# Antibody side chains against a four-helix bundle protein

The target is a four-helix bundle protein from Bacillales: MNFKHGISQYRINHARDYAKYILESVAKVELLFHLSQEGHIDEVKADNGIKSITKEIERSTKELLGYLELRDDMR

The starting antibody Fv is: VH: EVKLVESGGGLVQPGGSLSLSCAASGFTSSISETTWVRQPPGKALEWLALIFIVDNDDTTEYSASVKGRFTISRDNSQSILYLQMNALRAEDSATYYCTRLEITPTPKEYWGQGTTLTVSS VL: DIQMTQSPASLSVSVGETVTITCRATKNIDNYLAWYQQKQGRSPQLLVYAASNLADGVPSRFSGSGSGTQFSLRINSLQSEDFGNYYCQHYYSGPYTFGGGTKLEIK

The two are predicted to dock like this:
């Protein structure tokens, strides 16, 4: 089946790379949370790091969706 | 193996500038905290500055004794951390250590061997 | 800024004795306190984090206690390798100040 959305293996591969990056980012959030609970780093530092990672997850999600969406330049 | 090595110490005149380096090898995490600590001969440890790195987002903090004169930074590869020291004074004479908390499931704190700065007229 | 007052400034004791070093913070720092050992001519090494947790490889004769503003490091059955300088440090909020240190001399 030919997709009219402009999807290609190239775009799927980029979307997959962002999905892997998002999964890794969530693992970093969990790490900061646990290290803070164990007293290795203070809560403010952990919270600031988690906020930074969350912004990166949001940006990466937009990139992922952009690679999977129809673009006008495919017309 | 994980290792920290400071370098760049030496003799400078009051009012001079010097940059210290902290070479970090064996670290694989994109999240880390690196700190500079100094110790004048026979004196207590003094915390100077930190850089907390979350991927490409850096946060820095400084002690009042060095704020405005010292700047902590890093290379894009994160293998070298720097301490730029300006407007040096005799009381800045000390051994300077870099230390790093490795942000991993089994966190460890590493210290370098130190590099010595002497500020003398 | 939070200041750390450490006492005593020095101790001269025999192998086998038990010693206690104290550290007081000018503000509540919860349990965000570390203890370091520095042997002569060497870099400091972490002994205790979060007031009471031993770092990996630290002998069980070391113990940390306290919370809030008052903290202690206890060394039971002192060994000859324990001589040197000891420092507390808070990491509650920047700047992360050190105590003035305690020099432990073994007779």
């Amino acid at each position: 089946m030919n997709f009219k959305h402009g999807i290609s293996q190239y775009r799927i591969n980029h979307a997959r790379d962002y999905a892997k990056y998002i999964l890794e980012s969530v693992a970093k959030v969990e790490l900061l949370f646990h290290l803070s609970q164990e007293g290795h780093i203070d809560e403010v530092k952990a919270d600031n790091g988690i906020k930074s990672i969350t912004k990166e997850i949001e940006r990466s999600t937009k990139e992922l969706l952009g690679y999977l969406e129809l673009r006008d330049d495919m017309r | 193996e994980v290792k920290l090595v400071e370098s760049g110490g030496g003799l400078v005149q009051p009012g001079g500038s010097l940059s210290l380096s902290c070479a970090a090898s064996g670290f694989t995490s994109s999240i880390s905290e690196t700190t500079w600590v100094r110790q004048p001969p026979g004196k207590a440890l003094e915390w100077l500055a930190l850089i907390f790195i979350v991927d490409n987002d850096d946060t820095t903090e400084y002690s009042a004794s060095v704020k405005g004169r010292f700047t902590i930074s890093r290379d894009n590869s994160q293998s070298i951390l720097y301490l730029q020291m300006n407007a040096l004074r005799a009381e800045d004479s000390a051994t300077y250590y870099c230390t790093r908390l490795e942000i991993t499931p089994t966190p460890k704190e590493y210290w370098g061997q130190g590099t010595t700065l002497t500020v003398s007229s | 800024d939070i200041q750390m007052t450490q006492s005593p400034a020095s101790l001269s004791v025999s192998v086998g004795e038990t010693v206690t070093i104290t550290c007081r913070a000018t503000k509540n720092i919860d349990n965000y306190l570390a203890w370091y050992q520095q042997k002569q001519g060497r870099s400091p090494q972490l002994l205790v984090y979060a007031a009471s947790n031993l770092a990996d490889g630290v002998p069980s004769r070391f113990s940390g206690s306290g919370s809030g503003t008052q903290f202690s490091l206890r060394i039971n059955s002192l060994q000859s390798e324990d001589f040197g300088n000891y420092y507390c440090q808070h990491y509650y909020s920047g700047p992360y100040t050190f105590g003035g240190g305690t020099k432990l001399e073994i007779k």

The site comprises target helix residues K28, L31, L32, L35, S36, Q37, E38, E43, K45, A46, G49, S52 and I53, plus the loop G39, H40, I41 and D42. Numbering is sequential along each chain, and antibody residues are labelled heavy or light.

Every structure here, like every gain, loss or tie, is a computational estimate rather than a measurement. Each variant is compared with the template, the best design so far.

## Variant 1

Q: What does heavy S30->P + light Y91->F do?

A: The pair is computed to be unfavorable. In the template, heavy S30 (CDR-H1) hydrogen-bonds to target K28, and light Y91 (CDR-L3) to the target G39 backbone. Both swaps remove a hydroxyl, so either could be responsible. The variant cannot be placed reliably on the target.

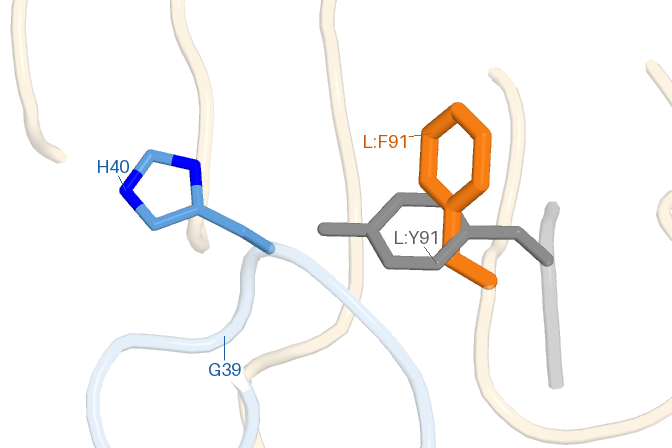
Light Y91->F near target G39 and H40, with the old side chain gray, the new one orange and target residues blue. These views use one predicted model apiece and draw its polar contacts as dashes; the description keeps to bonds found in a majority of the models.

## Variant 2

Q: How does heavy P105->I fare?

A: It is predicted to be strongly deleterious. Heavy P105 rests against target L31, and the variant's binding geometry is uncertain. Isoleucine is also nonpolar, so proline's compact ring or its restraint on CDR-H3 may be what matters.

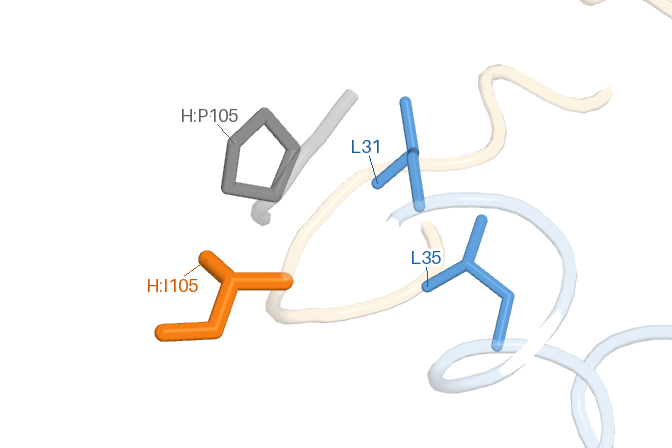
Heavy P105->I, overlaid on the template's pose, near target L31 and L35.

## Variant 3

Q: What follows from heavy E33->N?

A: This swap is computed to be highly unfavorable. Heavy E33 (CDR-H1) lies along target K45 and forms a salt bridge with it. Short, polar asparagine may offer neither charge pairing nor enough nonpolar surface, though no dependable pose emerges to check this.

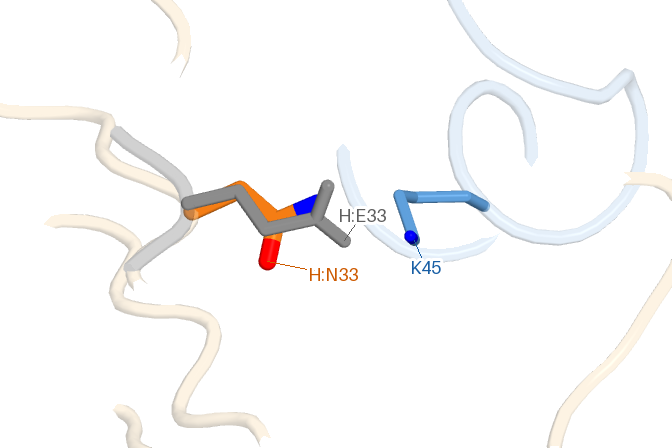
Heavy E33->N, overlaid on the template's pose, near target K45.

## Variant 4

Q: What about heavy I31->L + heavy P105->V?

A: The prediction is strongly deleterious. Heavy I31 nestles against target K28 and L32, and heavy P105 against L31; the new contacts are unresolved. Losing proline again could suffice, so the effect of the leucine is unknown.

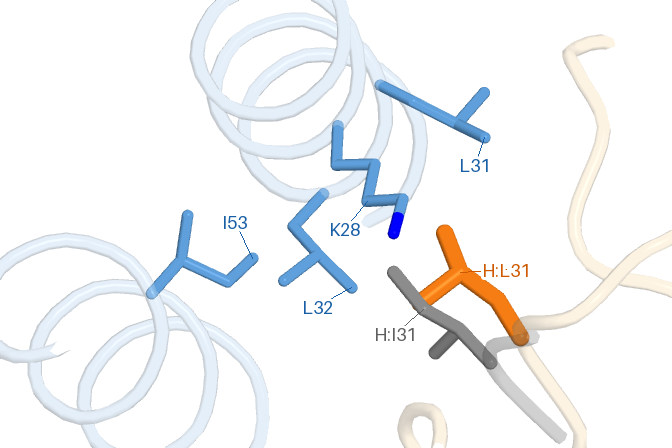
Heavy I31->L, overlaid on the template's pose, near target K28, L31, L32 and I53.

## Variant 5

Q: How does heavy F52->L compare?

A: It is computed to be unfavorable. Heavy F52 (CDR-H2) leans on target K45, whereas the leucine variant has no trustworthy placement. A flat aromatic ring probably covers lysine's long side chain better.

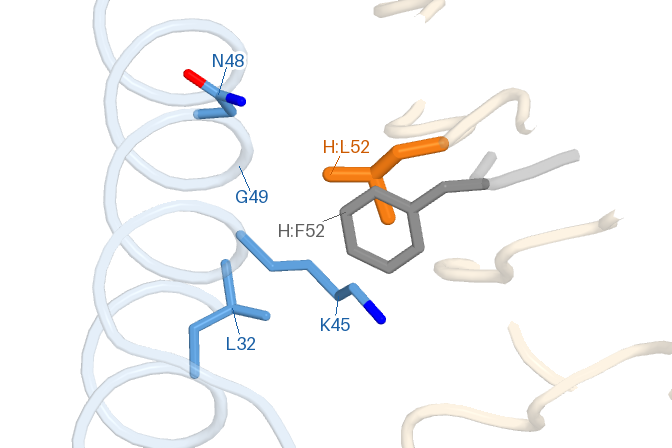
Heavy F52->L near target L32, K45, N48 and G49.

## Variant 6

Q: What results from light Y49->G + light Y92->F?

A: Together they are predicted to be deleterious, and the pose is uncertain. Framework residue light Y49 sits against target H40, while light Y92 only grazes target D42. Deleting the ring beside H40 seems the likelier cause, but it is not isolated.

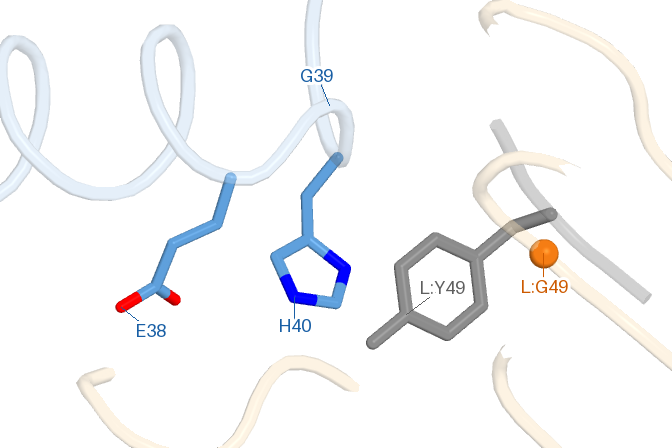
Light Y49->G near target E38, G39 and H40.

## Variant 7

Q: How does heavy I31->V + heavy F52->L turn out?

A: It is computed to be highly unfavorable, with no reliable pose. Heavy F52->L alone costs less, suggesting that valine adds a penalty, perhaps by covering target K28 and L32 less fully than isoleucine.

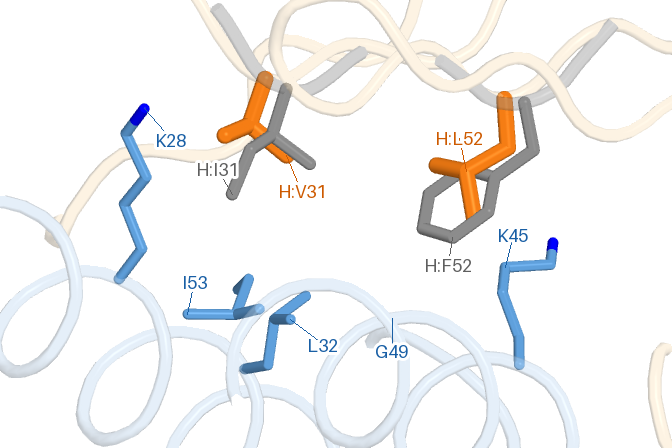
Heavy I31->V + heavy F52->L near target K28, L32, K45, G49 and I53.

## Variant 8

Q: What does heavy L101->M + light Y96->Q do?

A: The combination is predicted to be deleterious. Heavy L101 (CDR-H3) brushes target H40 and I41, and light Y96 (CDR-L3) hydrogen-bonds to target D42 and K45. Glutamine may lack tyrosine's reach, but paired swaps and an uncertain pose leave the cause open.

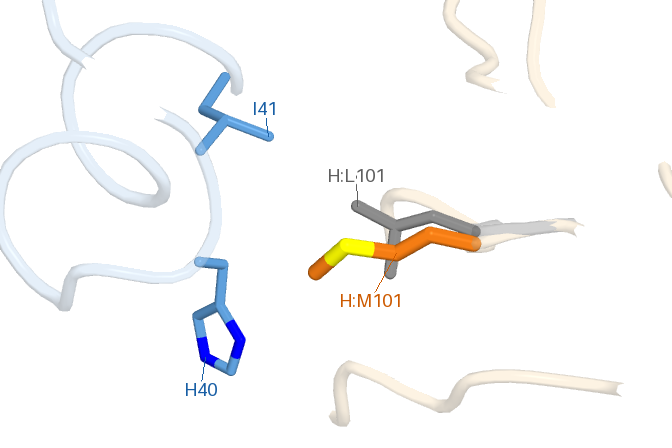
Heavy L101->M, overlaid on the template's pose, near target H40 and I41.

## Variant 9

Q: What is the effect of heavy F52->Y + light N31->K?

A: It is computed to be favorable, and this variant becomes the template. Heavy Y52 keeps the ring against target K45, adds a hydrogen bond to its backbone and contacts G49. In CDR-L1, light N31 has no steady partner, but the longer K31 bonds to the target Q37 backbone. Either new bond could explain the gain.

Elsewhere, heavy V54 meets target S52 and light Y32 meets I41, while light Y96 loses its bond to D42.

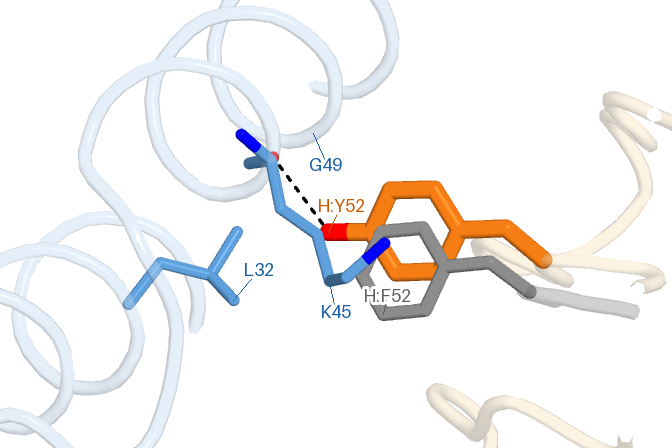
Heavy F52->Y near target L32, K45 and G49.

## Variant 10

Q: How does heavy E109->Y + light N53->K fare?

A: The pair is predicted to be beneficial and is carried into the template. Heavy E109 (CDR-H3) makes no lasting contact, whereas Y109 lies against target H40 and hydrogen-bonds to it. Light N53 (CDR-L2) only skims target E38, whereas K53 bonds to its backbone. Both replacements apparently reach farther toward the target, and their contributions cannot be separated.

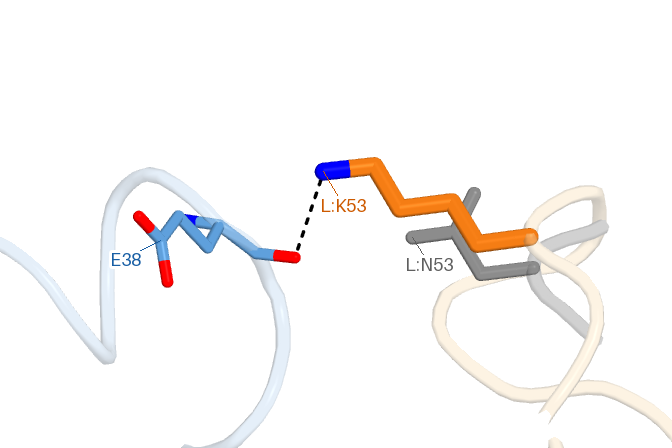
Light N53->K near target E38.

## Variant 11

Q: What about heavy Y109->H + light Y49->N?

A: These swaps are computed to be unfavorable. Both tyrosines contact target H40. Heavy H109 loses steady contact, and light N49 only brushes G39 and H40. The smaller side chains probably leave the target histidine less well enclosed.

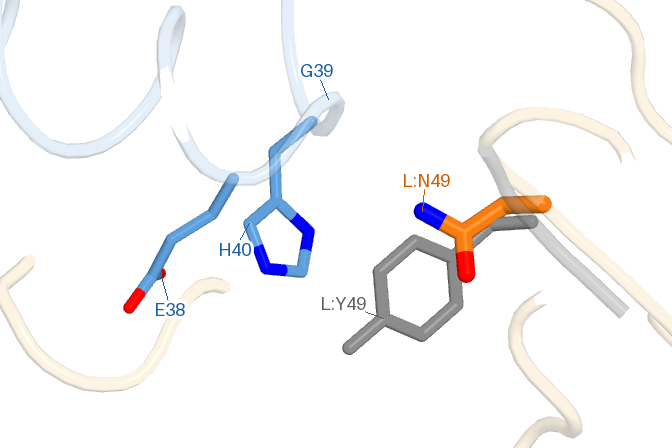
Light Y49->N near target E38, G39 and H40.

## Variant 12

Q: What follows from heavy Y52->F + light K31->N?

A: This reversal is predicted to be deleterious. Heavy F52 still touches target K45, but the backbone bonds to K45 and Q37 disappear, as does its G49 contact. Heavy V54 also leaves G49 and light Y92 leaves D42, while light Y32 bonds to the E43 backbone. The result supports the pair from variant 9 without dividing the credit.

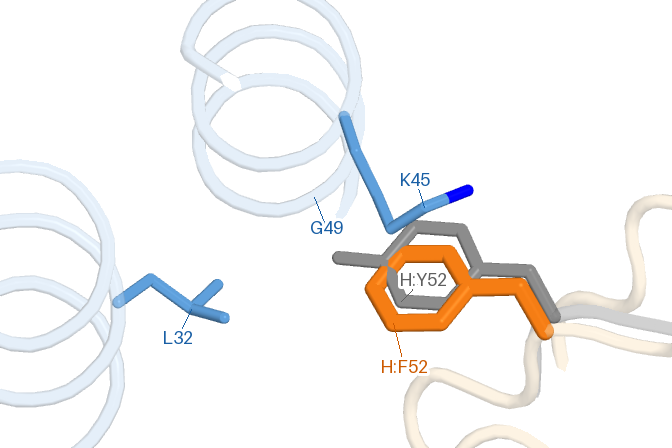
Heavy Y52->F near target L32, K45 and G49.

## Variant 13

Q: How does heavy E33->I compare?

A: It is computed to be favorable, giving a new template. Isoleucine gives up the salt bridge but stays against target K45. Heavy L50 now also contacts that lysine, and framework residue heavy E61 supplies a salt bridge. Light Y92 and the light S93 backbone lose contact with target D42.

Taken with variant 3, this suggests that heavy position 33 suits a side chain that covers lysine's hydrocarbon stem, while the counter-charge can come from elsewhere.

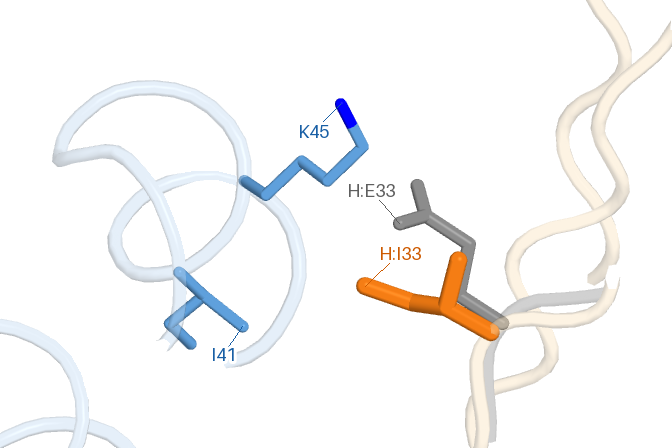
Heavy E33->I near target I41 and K45.

## Variant 14

Q: What does heavy Y109->W do?

A: It is predicted to be neutral, so the template keeps tyrosine. Tryptophan only grazes target H40, without the hydrogen bond, and light Y96 loses its bond to K45. Meanwhile, heavy I103 gains contact with target L32 and I41, and light Y92 with D42. These shifts may offset one another.

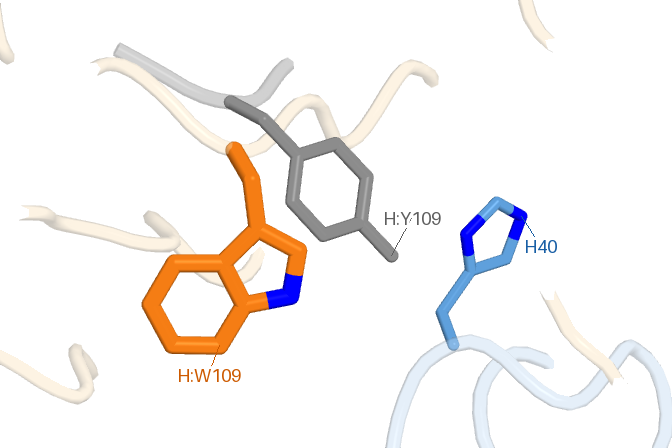
Heavy Y109->W near target H40.

## Variant 15

Q: What results from light Y49->D?

A: The swap is computed to be highly unfavorable, and no convincing pose remains. It replaces the ring against target H40 with a short acid near target E38. Repulsion may contribute, but lost ring contact would also fit the glycine and asparagine variants.

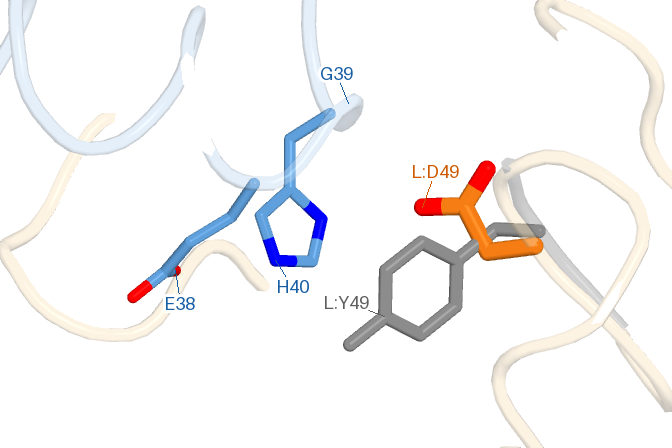
Light Y49->D, overlaid on the template's pose, near target E38, G39 and H40.

## Variant 16

Q: How does heavy Y52->F + heavy Y109->E turn out?

A: It is predicted to be deleterious. Heavy F52 retains contact with target K45 and G49 but cannot bond to the K45 backbone, and heavy E109 loses hold of H40. The light-chain lysines evidently do not compensate, though neither tyrosine is tested alone here.

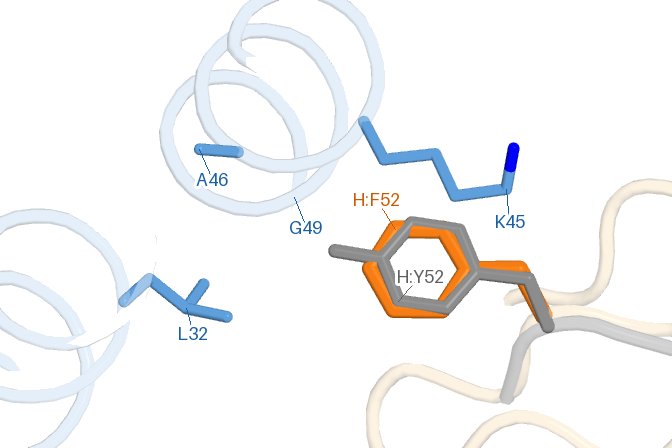
Heavy Y52->F near target L32, K45, A46 and G49.

## The final design

Variant 13 is the best overall, carrying heavy E33->I + heavy F52->Y + heavy E109->Y + light N31->K + light N53->K. It is computed to be far more favorable than the start, with a confidently modelled interface.

Its sequence is: VH: EVKLVESGGGLVQPGGSLSLSCAASGFTSSISITTWVRQPPGKALEWLALIYIVDNDDTTEYSASVKGRFTISRDNSQSILYLQMNALRAEDSATYYCTRLEITPTPKYYWGQGTTLTVSS VL: DIQMTQSPASLSVSVGETVTITCRATKNIDKYLAWYQQKQGRSPQLLVYAASKLADGVPSRFSGSGSGTQFSLRINSLQSEDFGNYYCQHYYSGPYTFGGGTKLEIK

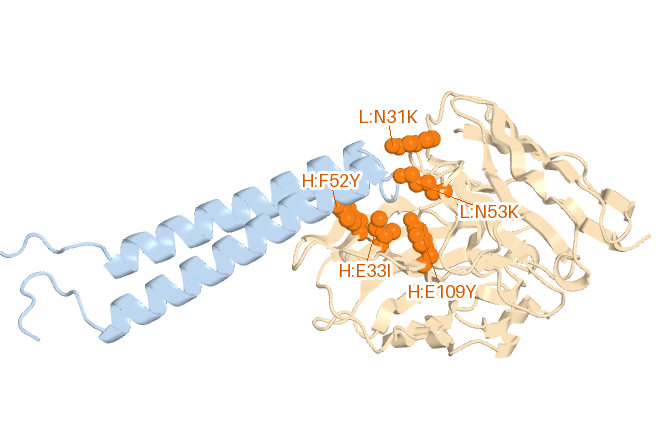
The final complex, with the target pale blue, the antibody pale orange and side chains that differ from the start as orange spheres.

## What this target wants

Around target K45, the predictions favor nonpolar cover from heavy I33 and L50, an aromatic ring at heavy 52 and a nearby acid, heavy E61. Heavy Y52 and light Y96 add hydrogen bonds.

At target H40, they favor tyrosine at light 49 and a large aromatic, tyrosine or tryptophan, at heavy 109. The backbone of target Q37, E38 and G39 accepts hydrogen bonds from light K31, K53 and Y91, although those residues are tested only in paired swaps.

Target L31, L32 and L35 take nonpolar contacts from heavy I31, I103, P105 and P107, while heavy S30 and D55 supply polar partners for K28.

The predictions argue against replacing heavy P105 with a branched side chain, putting asparagine at heavy 33 or leucine at heavy 52, and shrinking light Y49, especially to aspartate.